Designing a minibinder against the endonuclease VapC

The surface we are covering is built mostly from helices, with a few loops and a little strand. Part of it is hydrophobic, offering methionine, isoleucine, phenylalanine and proline, and part of it is acidic, with several glutamates and an aspartate. It belongs to the tRNA(fMet)-specific endonuclease VapC from Eubacteriales.

Here is the target's sequence: MKSNYICLDTSVFVKVLVEEEDSDKATSLMKNIIQSGQLIVLPSFAWAEVGTVLRKKRRRKELAIQEADDFWLEFRQFPGVEYLSDELLMDRAWKISRYFDMPTLYDAAFLAVAEIVKERTGEICEFWTADQRLVDQLNGRKDYVRWLKE

And here is the starting design, a minibinder of 93 residues: HDPNSPEGRARRRKEMMRQWAEIYLNVILIRNATDRTDDPAILRELLRAVQRLERELARIMAANPDLVDEAARNIAALLRMSRRQLRRMIAAS

In silico complex, binder last:
Amino acid sequence: MKSNYICLDTSVFVKVLVEEEDSDKATSLMKNIIQSGQLIVLPSFAWAEVGTVLRKKRRRKELAIQEADDFWLEFRQFPGVEYLSDELLMDRAWKISRYFDMPTLYDAAFLAVAEIVKERTGEICEFWTADQRLVDQLNGRKDYVRWLKE
Amino acid sequence: HDPNSPEGRARRRKEMMRQWAEIYLNVILIRNATDRTDDPAILRELLRAVQRLERELARIMAANPDLVDEAARNIAALLRMSRRQLRRMIAAS
């Protein structure tokens, strides 16, 4: 049975908004999400992460001022995005980061969203990322993780 | 099932949200394509694509007037802005 839920790394979502390497794969994935009627579930700080990426691209002059503003608005108004905010998220992210010895909690929080959604709904929540480093670090130990380039 | 019951309205809203997301993604794709070309033939194809999306949005809104909200109006505004930009670029070519 197709899951009603999916989690996207910031790197994947940004490739939908901003034309860059593998944007064709990111938009194909987004088309499938929409056609399947899936809800995108993100950690509550994800909007700050997307905003930070757009701000950095603007500051490096990779985006025009208006482009960064437009992409921010496009993210904020994107239909079918919901945020998970829960104490269990914080503790789960801590445990994941500790197990894999991650330098921060941000990647672990996305993984934690996928795991908590599965626990609460009984439905697999895939987590898609474009980050090779993260995929390598997980070393196949999280079977719900998908790499955009594959 | 009664399409005007709470459950019926929820199902109609979910399907409409899916349709909004599809149109929204296509607007983003058209914007990206517009930024990467100055070829008048391609610009005219993009303009036709915007106009098709405008007609589709209008049909969905007309079929569901009770569910029209700020998201639908935001998408309409984005499509109008895209159409105006494409017309300006075609006129300048």

Every structure and binding outcome that follows is a computational prediction, and none comes from an experiment.

At the start, the binder meets the target mainly through its first helix. There, Ala21, Tyr24, Leu25 and Ile28 cover a patch that includes the target's Met30, Ile34, Phe78 and Pro79, while the binder's Arg31 forms a salt bridge with the target's Glu74. Each trial mutates the best design so far, the incumbent, and is compared with it.

We begin with the binder's Leu25 to Trp. Against the target, this mutation is predicted to make for a far worse binder. The leucine nestles among the target's Met30, Lys31 and Ile34, and with tryptophan there the binder cannot be placed reliably. The large ring probably does not fit, and we keep the starting design.

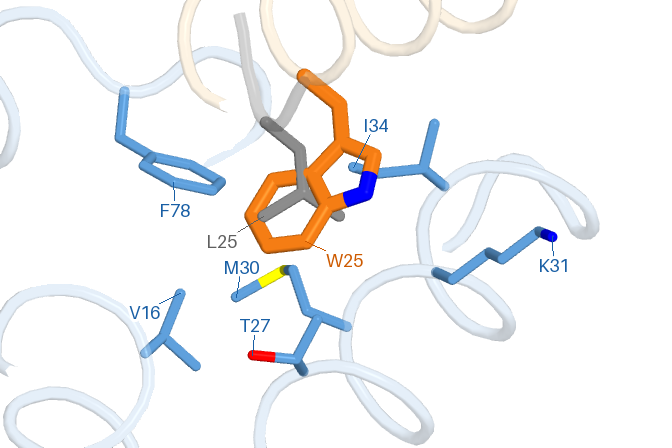
Leu25 to Trp near the target's Met30, Lys31 and Ile34, with the old side chain gray, the new one orange and target residues blue. Dashes in these pictures mark polar contacts in a single prediction; a bond that most other predictions lack is treated as absent in the text.

The second trial moves to the binder's third helix. Given Met81 to Lys, the variant is expected to surpass the incumbent in binding by a wide margin. Methionine has no lasting contact with the target, whereas lysine forms a salt bridge with the target's Asp70. Bringing a positive charge to this acidic stretch seems to outweigh the loss of contact between the binder's Ala21 and the target's Pro79. Lys81 is carried forward.

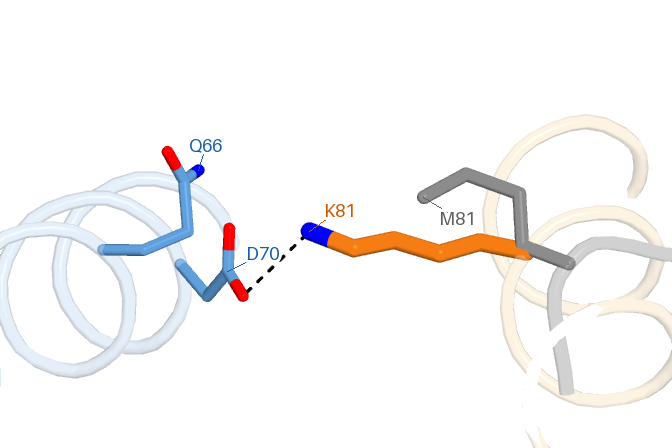
Met81 to Lys, with the target's Gln66 and Asp70.

Next comes the binder's Ala21 to Phe. Taken alone, this variant is predicted to bind far less tightly than the incumbent. Alanine rests against the target's Ile34, and phenylalanine also reaches its Met30, Ile33, Ile40, Phe78 and Gly80. More contact need not mean a better fit: the ring may be crowding a spot where a methyl group lets the helix lie close. Alanine stays.

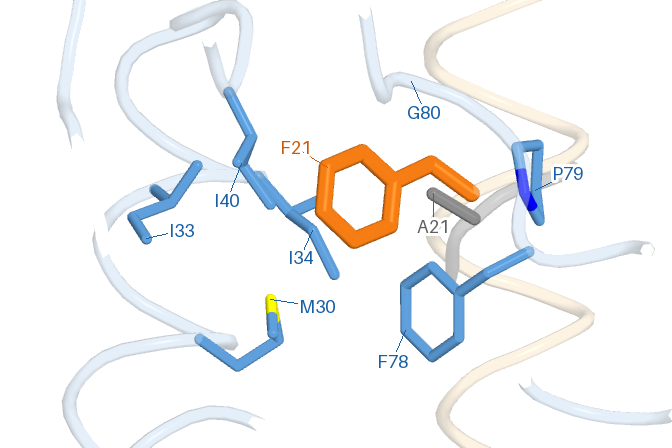
Ala21 to Phe, among the target's Met30, Ile33, Ile34, Ile40 and Phe78.

The fourth trial pairs Trp20 to Leu with Tyr24 to Leu in the binder's first helix. Under these mutations, predicted affinity goes up. Leu20 keeps the tryptophan's contact with the target's Pro79. Leu24 still meets the target's Glu74 and Phe78, but gives up Gln77, Pro79 and a hydrogen bond to the Glu74 backbone. The binder's Ala21 regains Pro79, so smaller side chains may let the helix settle better. We cannot credit either mutation separately, and both go forward.

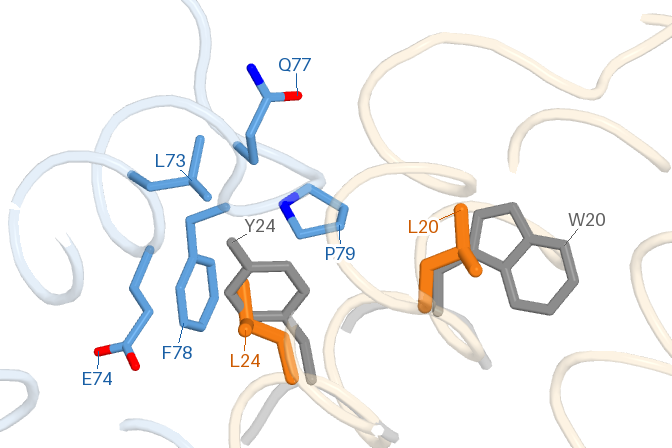
Trp20 to Leu and Tyr24 to Leu, with the target's Glu74, Gln77, Phe78 and Pro79.

Now we take the binder's Ile28 to Phe together with Lys81 to Ser. The pair makes for a much worse binder in the prediction. In the incumbent, Ile28 touches the target's Val16 and Glu74, and Lys81 pairs with its Asp70. The variant has no dependable bound structure. Serine cannot supply the salt bridge and phenylalanine may be too bulky, but their effects are not separated. Neither is kept.

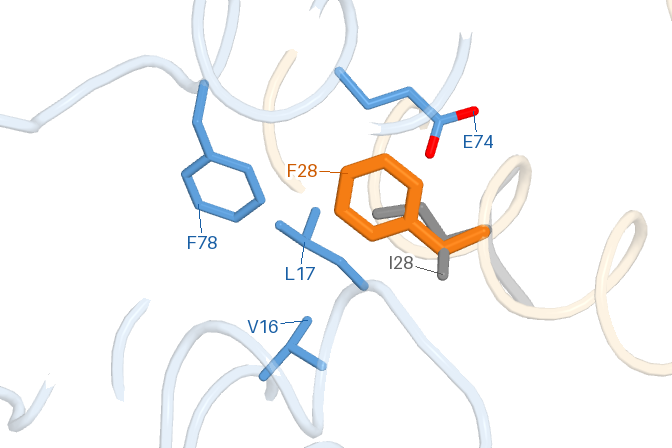
Ile28 to Phe, with the target's Val16, Leu17, Glu74 and Phe78.

Given the binder's Leu29 to Tyr, the sixth variant is expected to fall short of the incumbent in binding. Leucine leans on the target's Thr27, while tyrosine finds no consistent partner, and contacts shift elsewhere along the helix. The longer, more rigid side chain apparently suits this spot less well, so leucine remains.

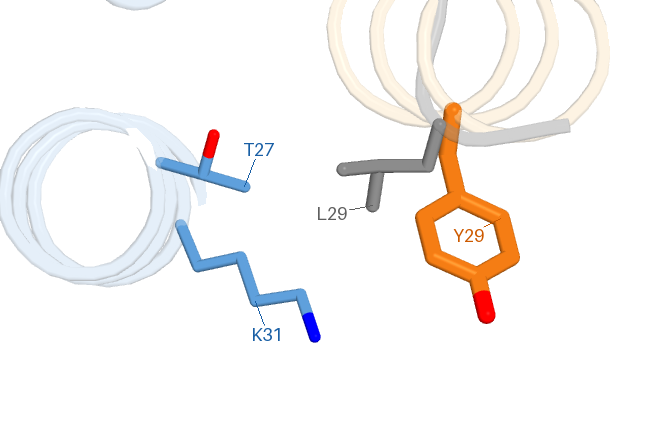
Leu29 to Tyr, with the target's Thr27 and Lys31.

The seventh trial is the binder's Val27 to His. On its own, this mutation is predicted to tighten binding. Valine makes no regular contact, but histidine lies against the target's Glu74 and hydrogen bonds to it. The binder's Leu25 also gains the target's Thr27, and the binder's Leu78 gains Asp70. A side chain that reaches farther than valine plausibly helps here. His27 joins the incumbent.

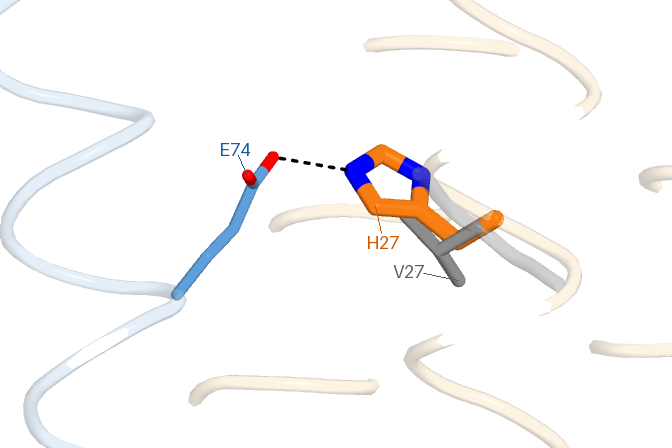
Val27 to His, with the target's Glu74.

Under the binder's Glu70 to Leu, computed affinity holds about steady. Both side chains only graze the target's Gln77, which suggests that this position is too peripheral for its charge to matter much. The incumbent stands.

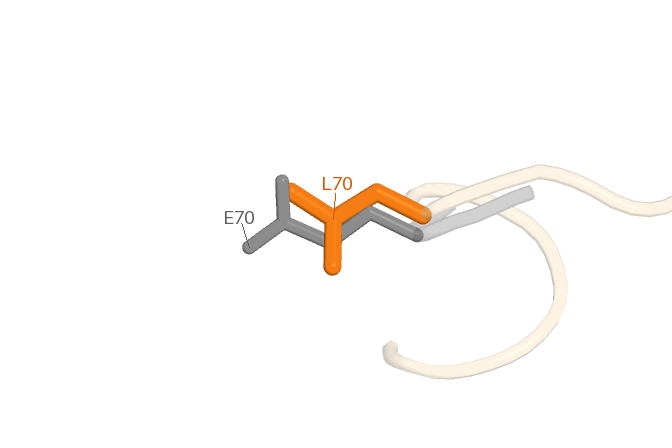
Glu70 to Leu, with no target residue near enough to be drawn.

The ninth trial combines the binder's Leu24 to Met and His27 to Leu, and predicted binding is essentially unchanged. Methionine keeps the target's Phe78 and trades its Glu74 for Gln77 and Pro79. Leu27 loses the hydrogen bond and merely brushes Glu74. A gain may be cancelling a loss, or both mutations may be nearly neutral. Neither goes forward.

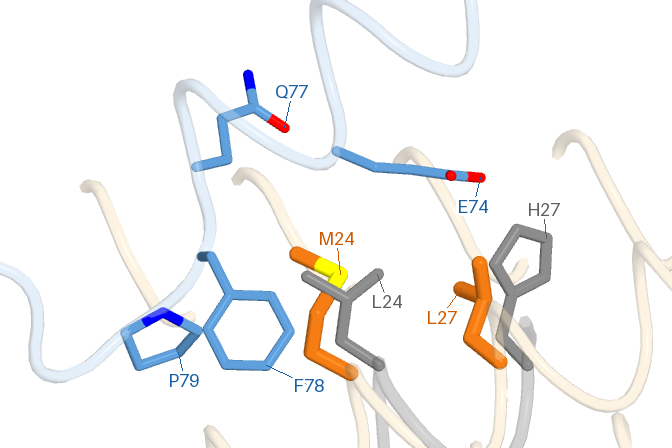
Leu24 to Met and His27 to Leu, with the target's Glu74, Gln77, Phe78 and Pro79.

Given Leu24 to Met, Leu25 to Pro and Ile28 to Val in the binder, the next variant is expected to fall far short of the incumbent in binding. The original side chains cover much of the hydrophobic patch, and after the change no trustworthy binding arrangement emerges. Proline is the natural suspect, since it lacks the backbone hydrogen that a helix needs, but this trial does not isolate it. All three are dropped.

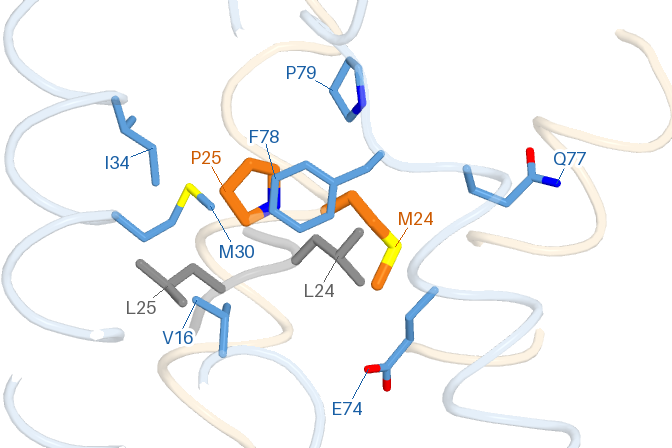
Leu25 to Pro and Leu24 to Met, with the target's Met30, Ile34, Glu74, Phe78 and Pro79.

Back on the binder's third helix, we try Leu78 to Pro with Lys81 to Tyr. Taken together, these are predicted to loosen binding. Leucine lies against the target's Asp70 and Leu73, and proline holds on to neither. Tyrosine only skims the target's Gln66 and Asp70, with no salt bridge. Lost packing, lost charge and a disturbed helix could all contribute, and we keep the incumbent.

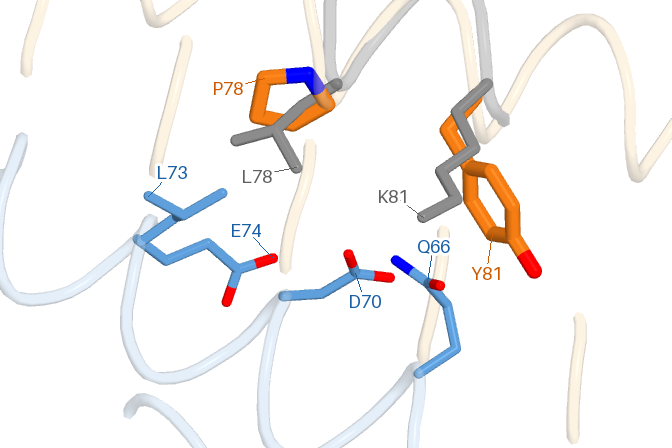
Leu78 to Pro and Lys81 to Tyr, with the target's Gln66, Asp70 and Leu73.

Under the binder's Leu78 to Phe, modelled affinity stays roughly where it is. The ring retains the target's Leu73 and exchanges its Asp70 for Glu74, while the binder's His27 loses its packing against Glu74. That looks like an even trade, and the mutation is not adopted.

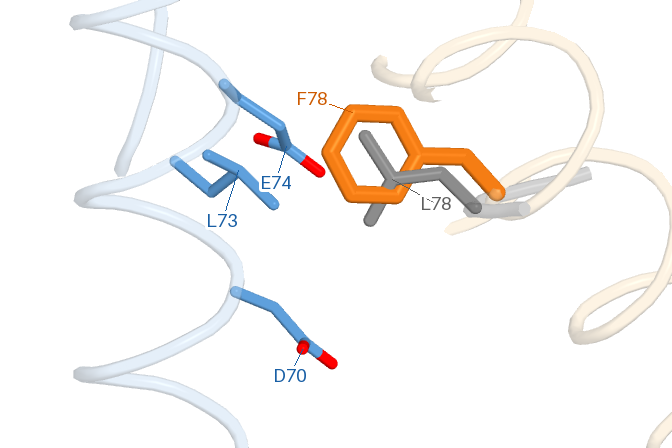
Leu78 to Phe, with the target's Asp70, Leu73 and Glu74.

The thirteenth trial, the binder's Asn32 to Trp, is predicted to make for much the same binder. Asparagine touches the target's Glu19, and tryptophan spreads over its Val16, Val18, Ser23 and Thr27 as well. The contacts do not explain why this extra coverage earns nothing. Asparagine stays.

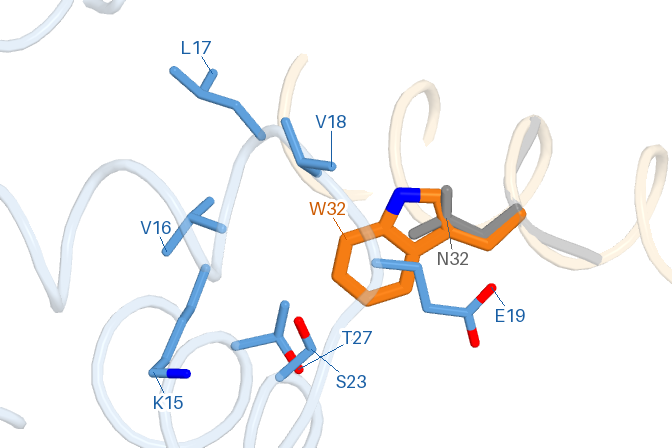
Asn32 to Trp, with the target's Val16, Val18, Glu19, Ser23 and Thr27.

Given the binder's His27 to Tyr, the variant is expected to roughly equal the incumbent in binding. Tyrosine still rests on the target's Glu74 but makes no hydrogen bond to it. So histidine's advantage over valine may owe more to reach, or to replacing a beta-branched residue in a helix, than to that bond. This would also fit the Leu27 variant. We keep histidine.

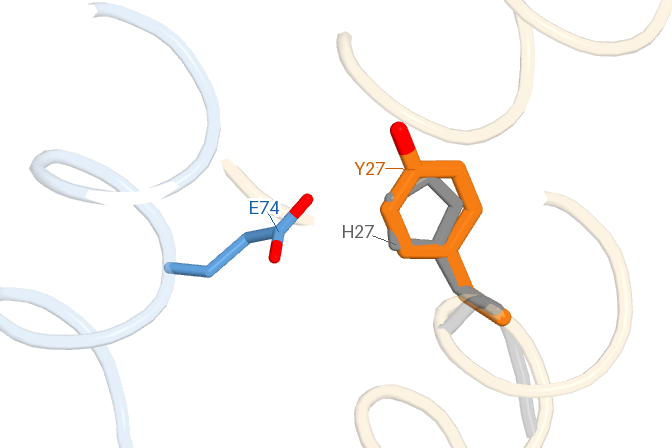
His27 to Tyr, with the target's Glu74.

The fifteenth trial brings together the binder's Leu24 to Met, Asn74 to Ala and Leu78 to Phe. This variant is predicted to bind more tightly than the incumbent. Methionine keeps the target's Glu74 and Phe78 and adds its Gln77 and Pro79. Alanine retains the target's Gln77 but releases Leu73, and the new phenylalanine spans the target's Asp70, Leu73 and Glu74. The binder's Met17 also picks up the target's Pro79 and Gly80. Since Leu78 to Phe alone is about neutral, the gain presumably comes from the other mutations or from the combination. All three are kept.

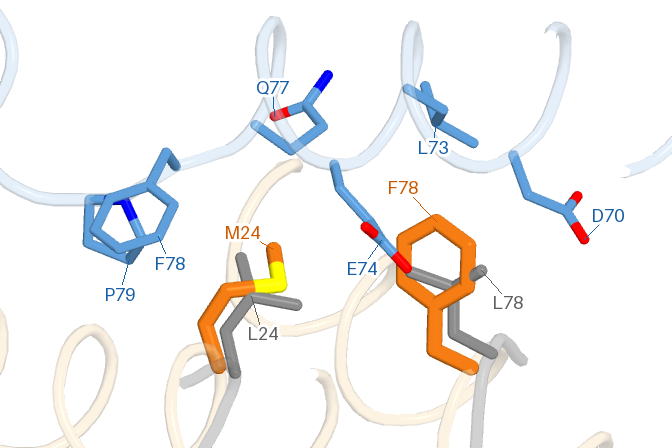
Leu24 to Met and Leu78 to Phe, with the target's Asp70, Leu73, Glu74, Gln77, Phe78 and Pro79.

That variant is the best overall, with a confidently modelled interface and far better predicted binding than the start. Its net mutations are Trp20 to Leu, Tyr24 to Met, Val27 to His, Asn74 to Ala, Leu78 to Phe and Met81 to Lys.

Here is its sequence: HDPNSPEGRARRRKEMMRQLAEIMLNHILIRNATDRTDDPAILRELLRAVQRLERELARIMAANPDLVDEAARAIAAFLRKSRRQLRRMIAAS

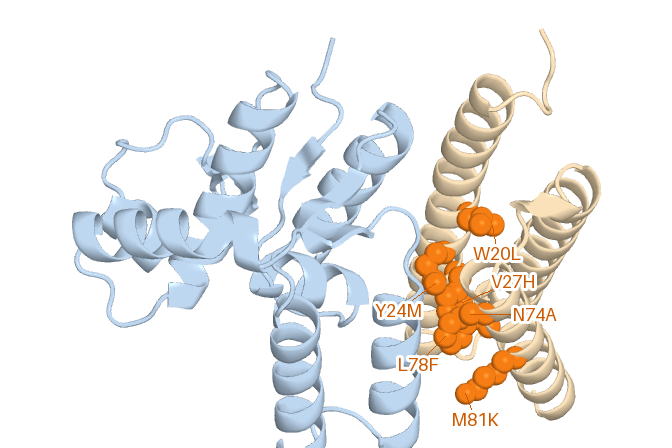
The whole final complex, with the target pale blue, the binder pale orange and the side chains that differ from the start as orange spheres.

So what does this target want? On the binder's first helix, the predictions favor hydrophobic side chains of modest size against the hydrophobic patch: alanine at 21 and leucine at 25 and 29. On the evidence of combined mutations, they also favor leucine at 20, methionine or leucine at 24 and isoleucine at 28.

On the acidic side, they favor lysine at binder position 81, facing the target's Asp70, and histidine or tyrosine at 27, reaching the target's Glu74. The binder's Arg31 also pairs with that glutamate, though it is never varied. Binder position 78 takes leucine or phenylalanine, with alanine at 74 in the best combination, while the substitutions tried at 32 and 70 make little difference.

The predictions argue against large aromatic rings at binder positions 21, 25 and 29, and probably against one at 28, proline within the contacting helices and loss of the charge at 81.